The target is a winged helix-turn-helix domain-containing protein from Pseudomonadota.

Target sequence: RLIFFFIVLVYIEIDTDSYLARVRTAGTEVPITLTLTEFRLLAHMARSPSRVFTRGELLDACMADVSALERTVDSHICRLRKKLEQAGAPGMPEVMRGVGYRLRGVQ

Starting binder sequence: SMRTFSELFEWIQSQGLTEADEDRLVDRLERALARVEATSPGLSPAETASRLLRDLRRIAREAVREKAAQ

Computed backbone of the complex, before any changes:
């Protein structure tokens, strides 16, 4: 019961066909406007929410057409985190210092 | 510090509650969620999340303290 309570308390609905995302928190749903890169990062991590992705993995999967530094991934994650926080989903993606990022510790 | 819902969840798990105590805690958390939903129509999503996290954190700490006192 505990894990299920936290999963449904705050969650993100992602439509990969329309490139749309919505945040649901405490019964309130809001759309979020993401750049293409932010959406790709979110959608990729959402396939395995508790998996920790390295910066290199995120670059390869989400930013293939960009000559990117690890700091560039951090900038996009920072913007994504801020947008999710404003929509009612604070602390996502989680920063796993020294390793990378995961969407959430709870599926 | 439990500044996120995930950190709060992990903290609760670390307390080693029995299934019965965990069920009672979840009942309290669900009631707090219902109160926030009923009293938040003028709040932004960010403000709602902050209030909810604060309330759930307080309830979880109380429940663990009550169990420790048994």
């Amino acid at each position: 019961r505990l894990i299920f309570f936290f999963i449904v308390l705050v969650y993100i609905e992602i439509d990969t066909d329309s490139y749309l995302a919505r945040v649901r928190t405490a019964g309130t749903e809001v759309p979020i406007t993401l750049t293409l890169t932010e959406f790709r990062l979110l959608a990729h991590m959402a396939r395995s929410p508790s998996r920790v992705f390295t910066r290199g993995e995120l670059l390869d999967a989400c930013m293939a057409d960009v000559s990117a530094l690890e700091r560039t991934v951090d900038s996009h994650i920072c913007r994504l985190r801020k947008k999710l926080e404003q929509a009612g989903a604070p602390g996502m993606p989680e920063v796993m210092r020294g390793v990378g990022y995961r969407l959430r510790g709870v599926q | 510090s439990m500044r996120t819902f995930s950190e709060l969840f992990e903290w609760i798990q670390s307390q080693g509650l029995t299934e019965a105590d965990e069920d009672r805690l979840v009942d309290r958390l669900e009631r707090a969620l219902a109160r926030v939903e009923a009293t938040s129509p003028g709040l932004s999503p960010a403000e709602t999340a902050s209030r909810l996290l604060r309330d759930l954190r307080r309830i979880a700490r109380e429940a663990v303290r009550e169990k420790a006192a048994q």

All structures and effects described here are computed predictions, and none has been confirmed by experiment.

## Mutant 1

The starting binder, our first reference, receives serine in place of Thr4 and histidine in place of Phe9. Thr4, in a loop, touches target Gly91; Phe9, in helix 1, sits against target Leu2, Ile3, Phe6 and Val106. According to the structural model, binding decreases sharply, and no reliable pose emerges. Histidine probably suits that hydrophobic patch poorly, though the changes are not separated.

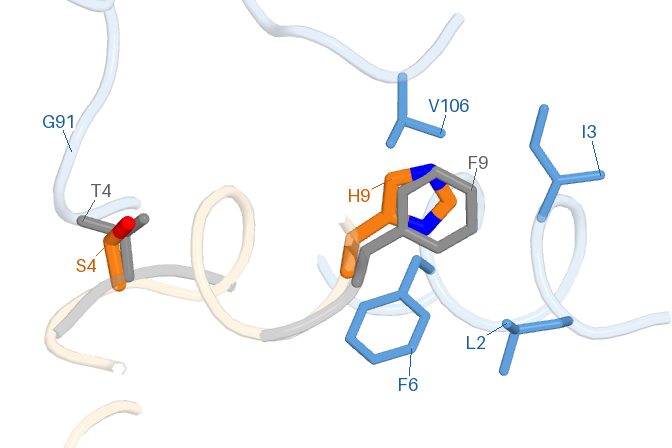
Binder His9 and Ser4 overlaid on the reference pose near target Leu2, Phe6 and Gly91, with old side chains gray, new ones orange and target residues blue. Dashes in these pictures mark polar contacts in a single prediction; some don't hold up in repeat predictions, and the text doesn't count them.

## Mutant 2

Helix 2 takes leucine in place of Val26, which contacts target Arg1 and Leu2, and phenylalanine in place of Glu37, which contacts target Ala26. Predicted affinity falls steeply, leaving the placement uncertain. Either larger side chain might crowd the interface.

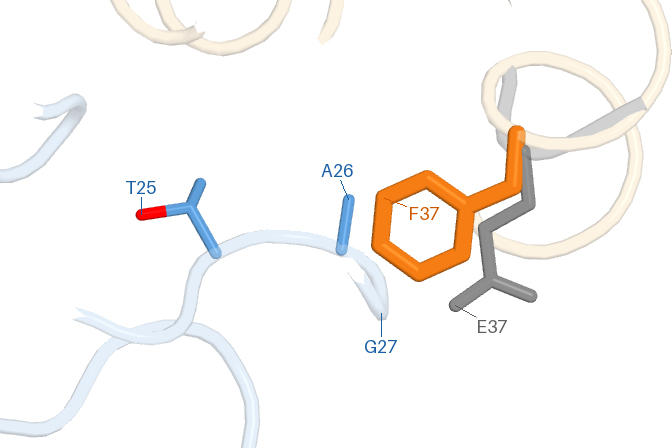
Binder Phe37 overlaid near target Thr25, Ala26 and Gly27.

## Mutant 3

Helix 1 carries valine in place of Phe5 and methionine in place of Phe9. The binder's Phe5 lies against target Phe6, Leu9, Val10 and Pro90, while Phe9 covers the patch around target Leu2. The modelled bond is far weaker than in the reference, with no dependable pose. Both replacements are hydrophobic, so the size and shape of at least one ring probably matter.

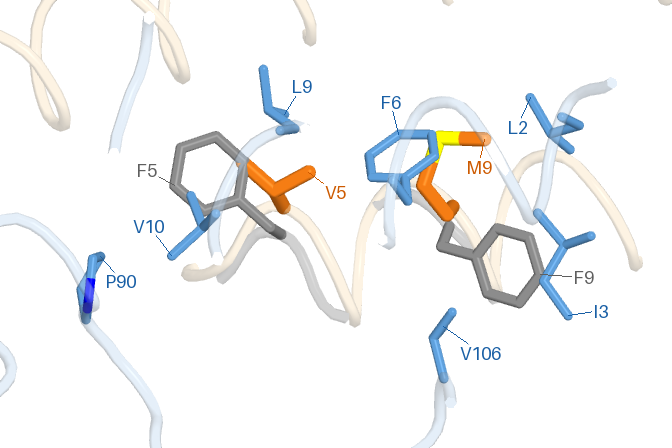
Binder Val5 and Met9 overlaid near target Leu2, Phe6, Leu9 and Pro90.

## Mutant 4

Phenylalanine stands in place of both Leu33 and Glu37 in helix 2. Both originals touch target Ala26, and Leu33 also meets target Leu9. The model predicts much less binding and cannot settle the complex. There may be too little room for two rings here.

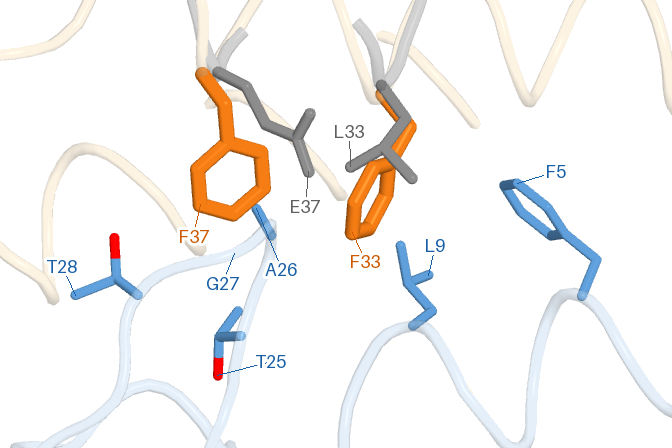
Binder Phe33 and Phe37 overlaid near target Phe5, Leu9 and Ala26.

## Mutant 5

The same neighbours of target Ala26 change again, with lysine in place of both Leu33 and Glu37. Predicted affinity stays about where it was, and the reference is kept. Lys33 rests against target Phe5 and Leu9, while Lys37 only grazes Ala26. Binder Leu29 gains contact with target Phe6, and binder Glu30 loses its salt bridge to target Arg1. Lysine's long carbon chain plausibly substitutes for leucine.

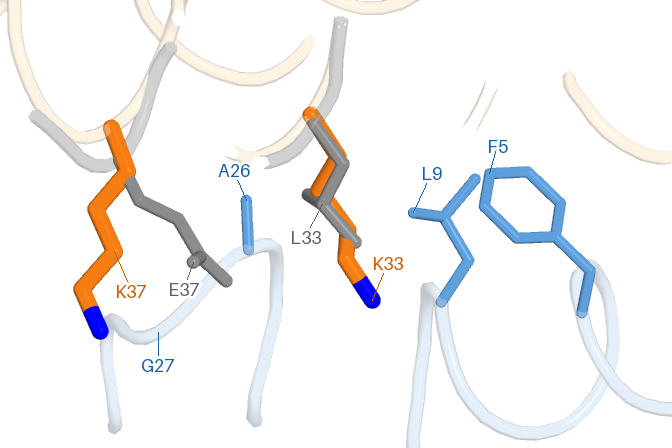
Binder Lys33 and Lys37 beside target Phe5, Leu9 and Ala26.

## Mutant 6

Helix 2 has arginine in place of Glu22, which touches target Leu2, and alanine in place of Asp27, which forms a salt bridge with target Arg1. The computed bond is far weaker than in the reference, and the pose is unreliable. Losing the acidic partner of Arg1 is a likely contributor.

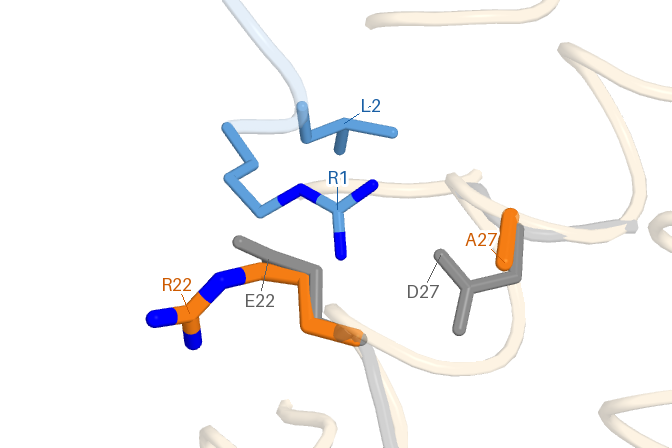
Binder Arg22 and Ala27 overlaid near target Arg1 and Leu2.

## Mutant 7

This mutant has isoleucine in place of Leu29 in helix 2 and phenylalanine in place of Thr48 in helix 3. Leu29 leans on target Phe5, whereas Thr48 scarcely reaches target Ala26. According to the model, binding decreases greatly, with no trustworthy pose. Isoleucine's earlier branching may spoil the packing, or the new ring may not fit.

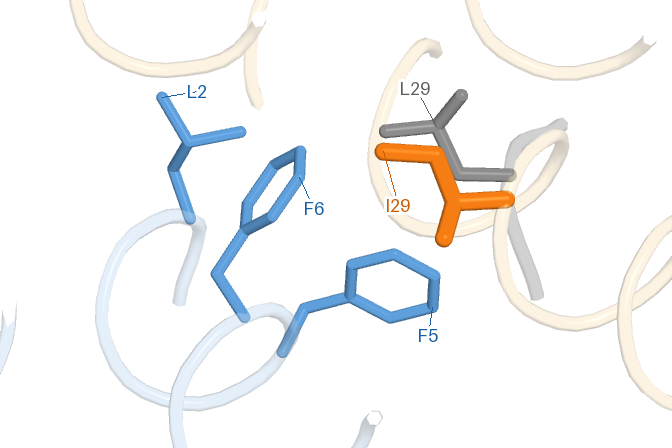
Binder Ile29 overlaid near target Leu2, Phe5 and Phe6.

## Mutant 8

The changes are asparagine in place of Thr4, beside target Gly91, and histidine in place of Phe9, on the patch around target Leu2. Expected affinity drops heavily, and the binder finds no definite position. Histidine is shared with mutant 1, again suggesting that this patch disfavors a polar ring.

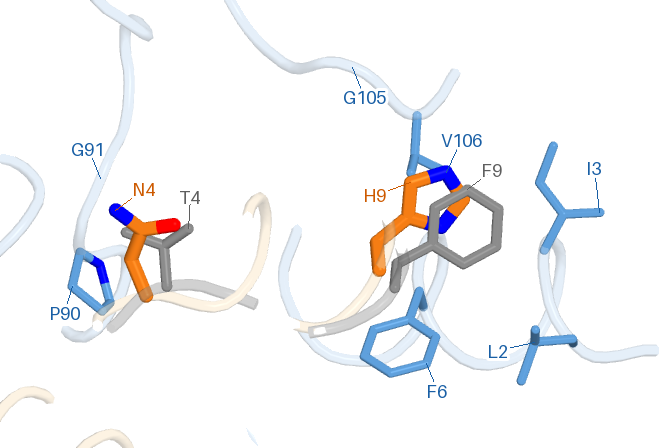
Binder His9 and Asn4 overlaid near target Leu2, Phe6 and Gly91.

## Mutant 9

The binder takes glutamine in place of Glu10 and alanine in place of Leu29. Glu10, in helix 1, pairs with target Arg102 but lies near the like-charged target Glu94; Leu29 contacts target Phe5. The modelled bond is much weaker than in the reference, without a credible pose. Shortening Leu29 probably leaves a gap, and the lost charge pair may add to the cost.

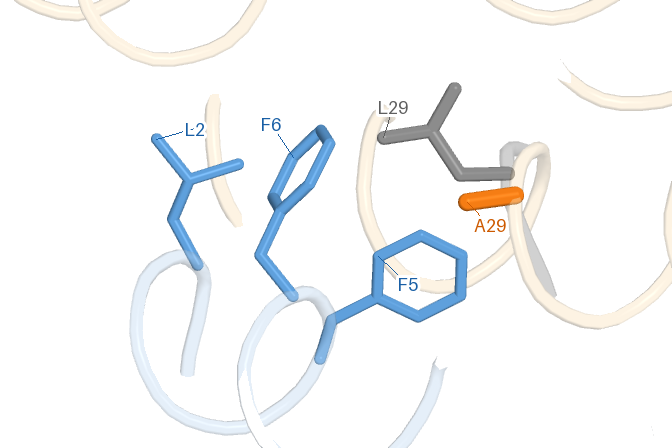
Binder Ala29 overlaid near target Leu2, Phe5 and Phe6.

## Mutant 10

Valine goes in place of both Leu29, next to target Phe5, and Ala46, which touches target Gln86 from helix 3. The model predicts a large decrease in binding and leaves the pose unresolved. Three replacements of Leu29 now coincide with large losses, suggesting that leucine's shape matters, although each has a companion change.

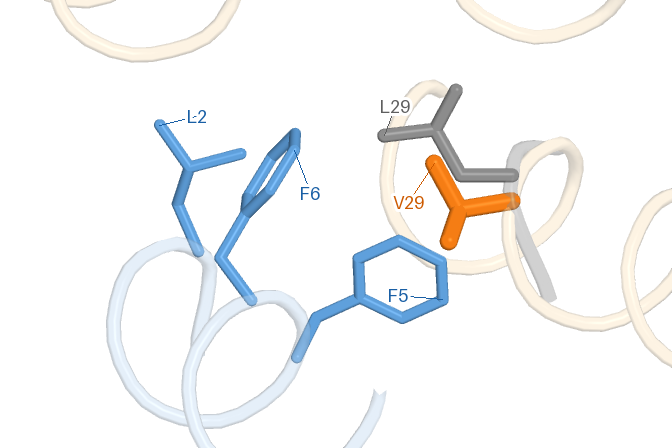
Binder Val29 overlaid near target Leu2, Phe5 and Phe6.

## Mutant 11

Helix 2 carries leucine in place of Glu30 and isoleucine in place of Glu37. Glu30 pairs with target Arg1 and touches target Phe5; Glu37 meets target Ala26. Predicted affinity falls a long way, with no convincing pose. Mutant 5 tolerates losing the Glu30 salt bridge, so that loss alone is an unlikely explanation.

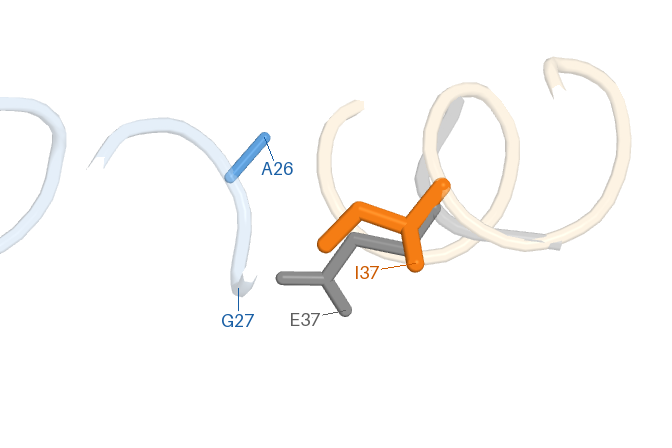
Binder Ile37 overlaid near target Ala26 and Gly27.

## Mutant 12

Here the binder has glutamine in place of Ser6 and serine in place of Pro45. Ser6, in helix 1, hydrogen-bonds to target Glu94; Pro45, in helix 3, rests on target Val30 and Ala87. The computed bond is far weaker than in the reference, and the arrangement is uncertain. Glutamine may be too long, and serine gives up proline's nonpolar ring.

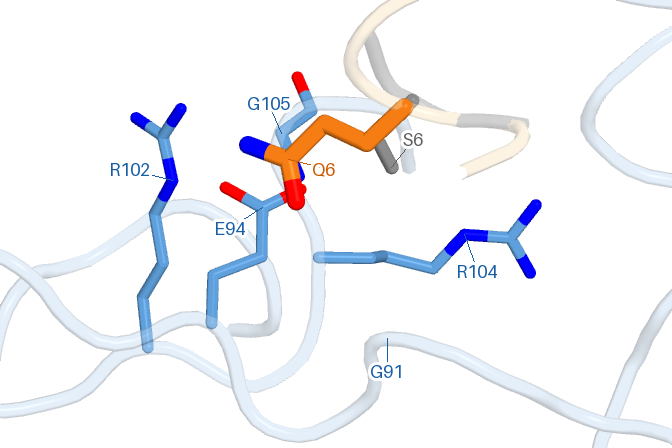
Binder Gln6 overlaid near target Glu94, Arg102 and Arg104.

## Mutant 13

Helix 2 receives tyrosine in place of Asp23, which makes a backbone hydrogen bond with target Arg1, and aspartate in place of Glu37, beside target Ala26. According to the model, binding decreases strongly, and no firm pose results. Tyrosine may disturb the fit around Arg1, or aspartate may fall short of Ala26.

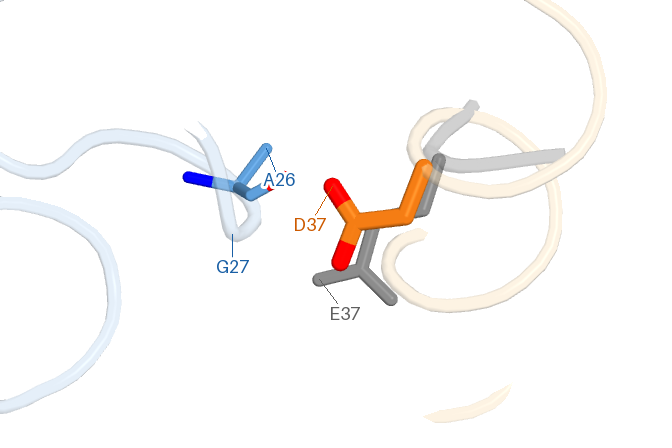
Binder Asp37 overlaid near target Ala26 and Gly27.

## Mutant 14

This mutant has glutamate in place of Ser6, the partner of target Glu94, and phenylalanine in place of Glu22, which touches target Leu2. Expected affinity plunges, leaving the pose in doubt. As in mutant 12, a longer side chain at position 6 may not fit, and this one could also repel Glu94.

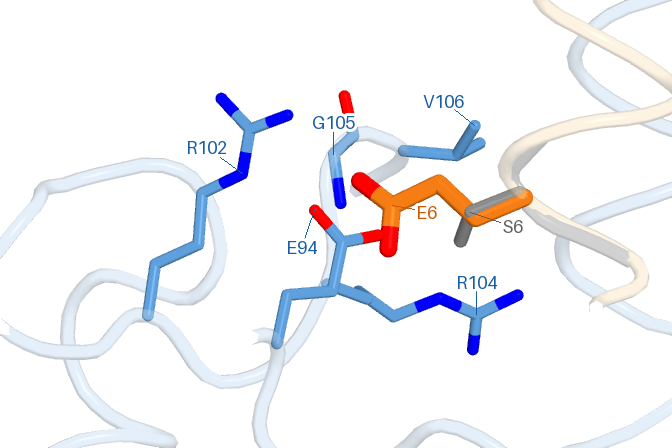
Binder Glu6 overlaid near target Glu94, Arg102 and Arg104.

## Mutant 15

The changes in helix 2 are leucine in place of Glu22, next to target Leu2, and lysine in place of Glu37, next to target Ala26. The modelled bond is much weaker than in the reference, with no reliable pose. Lys37 is tolerated in mutant 5, so suspicion falls on Leu22, though the contacts do not explain why.

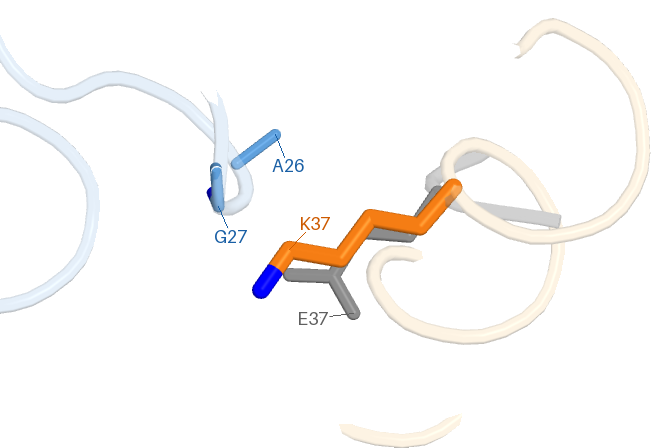
Binder Lys37 overlaid near target Ala26 and Gly27.

## Mutant 16

The binder takes serine in place of Thr4, which touches target Gly91, and lysine in place of Glu22, which touches target Leu2. According to the model, binding increases, and this mutant becomes the reference. Ser4 only brushes target Pro90 and Gly91, and Lys22 barely reaches Leu2. Binder Leu29 gains contact with target Phe6, while binder Ala49 loses target Pro90. A small shift in seating may help, but neither change can be credited alone. Tolerance of Ser4 further implicates His9 in mutant 1.

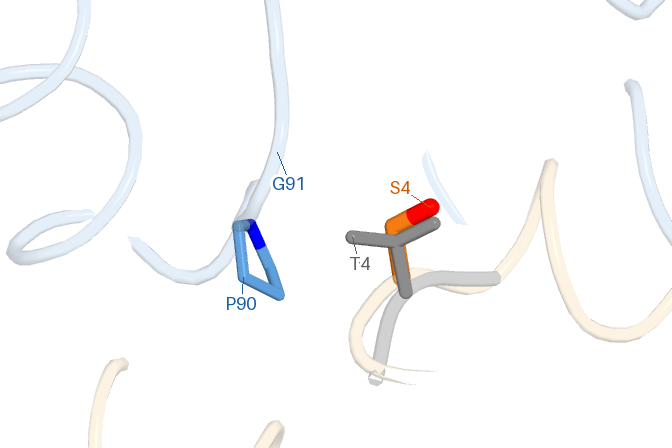
Binder Ser4 beside target Pro90 and Gly91.

## Mutant 17

Onto Ser4 and Lys22 come aspartate in place of Glu7, a helix 1 residue with no steady target contact, and glutamine in place of Glu37, which touches target Ala26. Predicted affinity rises, and both changes enter the reference. Asp7 forms a salt bridge with target Arg104, though it lies near target Glu94, and Gln37 hydrogen-bonds to the backbone of Ala26. Binder Glu10 loses both its pairing with target Arg102 and its unfavorable closeness to Glu94. Either new link could explain the gain; glutamine's amide, unlike glutamate's carboxylate, can donate a hydrogen bond.

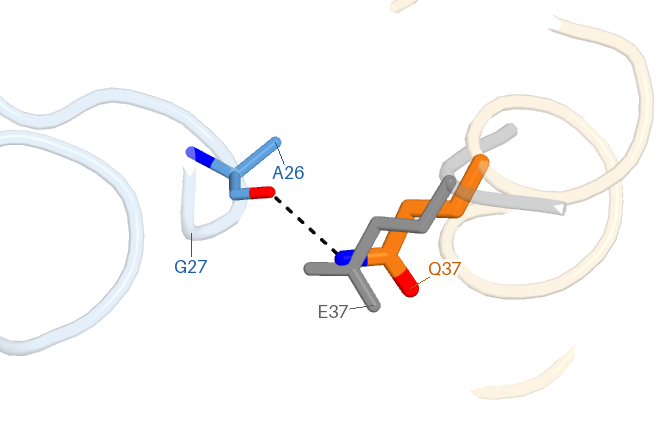
Binder Gln37 beside target Ala26 and Gly27.

## Mutant 18

This mutant has glutamate in place of Leu8, which contacts target Phe6 from helix 1, and leucine in place of Pro45, which sits on target Val30 and Ala87. The computed bond is far weaker than in the reference, without a dependable pose. A charge against Phe6 is probably costly, and losing proline may also reshape helix 3.

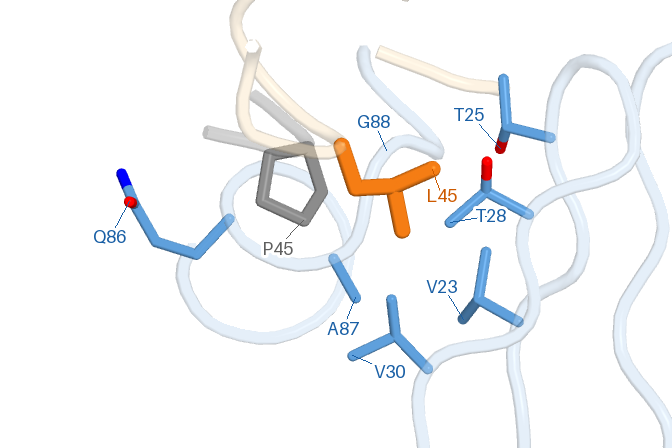
Binder Leu45 overlaid near target Val30, Gln86 and Ala87.

## Mutant 19

The binder carries glutamine in place of Glu10, now only grazing target Arg104, and asparagine in place of Leu33, now against target Phe5, Leu9 and Ala26. The model predicts a large decrease in binding and an uncertain pose. Asparagine is the likelier cause, since it lacks the nonpolar reach of leucine or lysine.

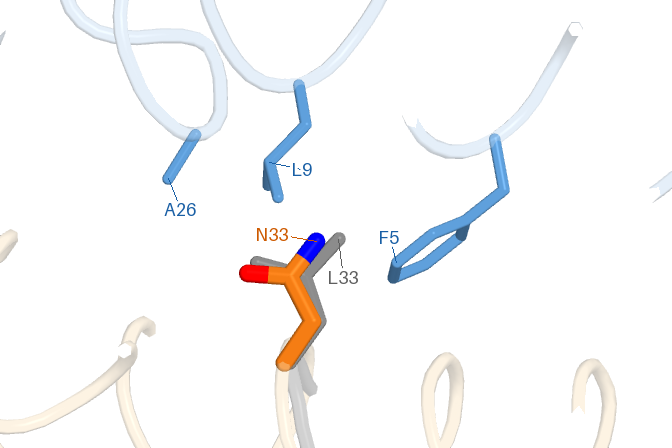
Binder Asn33 overlaid near target Phe5, Leu9 and Ala26.

## What the predictions favor

The best design is mutant 17, carrying Ser4, Asp7, Lys22 and Gln37. Its modelled interface is confident, and its predicted binding is far better than the starting binder's.

Final binder sequence: SMRSFSDLFEWIQSQGLTEADKDRLVDRLERALARVQATSPGLSPAETASRLLRDLRRIAREAVREKAAQ

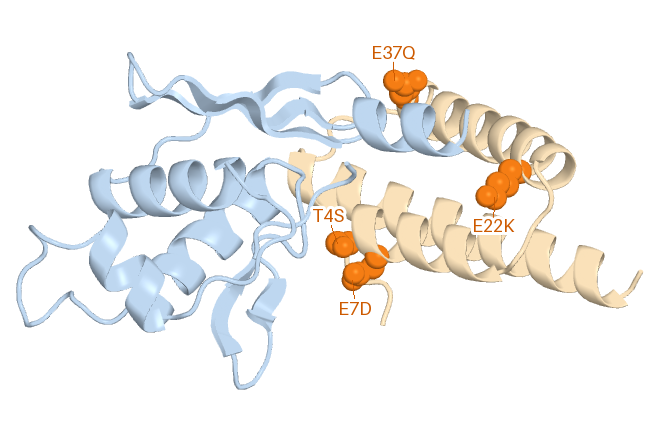
The final complex, with the target pale blue, the binder pale orange and side chains that differ from the start as orange spheres.

The predictions favor close hydrophobic cover of target Leu2, Ile3, Phe5, Phe6 and Leu9. On the binder, that means aromatic rings at Phe5 and Phe9, with aliphatic support from Leu8, Ile12, Val26, Leu29, Leu52 and Leu56. Position 33 appears to need a long, nonaromatic chain, and Pro45 is best kept against target Val30 and Ala87.

Around this core, the models favor acidic binder residues at 27 and 30 for target Arg1, with Asp23 alongside, and Asp7 for target Arg104. The binder's small Ser6 now hydrogen-bonds to the backbone of Arg104, and its Gln37 to that of target Ala26.

Large predicted losses accompany polar replacements at binder positions 8 and 9, any replacement tried for Leu29, longer side chains at 6, and hydrophobic ones at 22 or 37. These are best avoided, although every change comes paired with another, so each position's share remains an inference.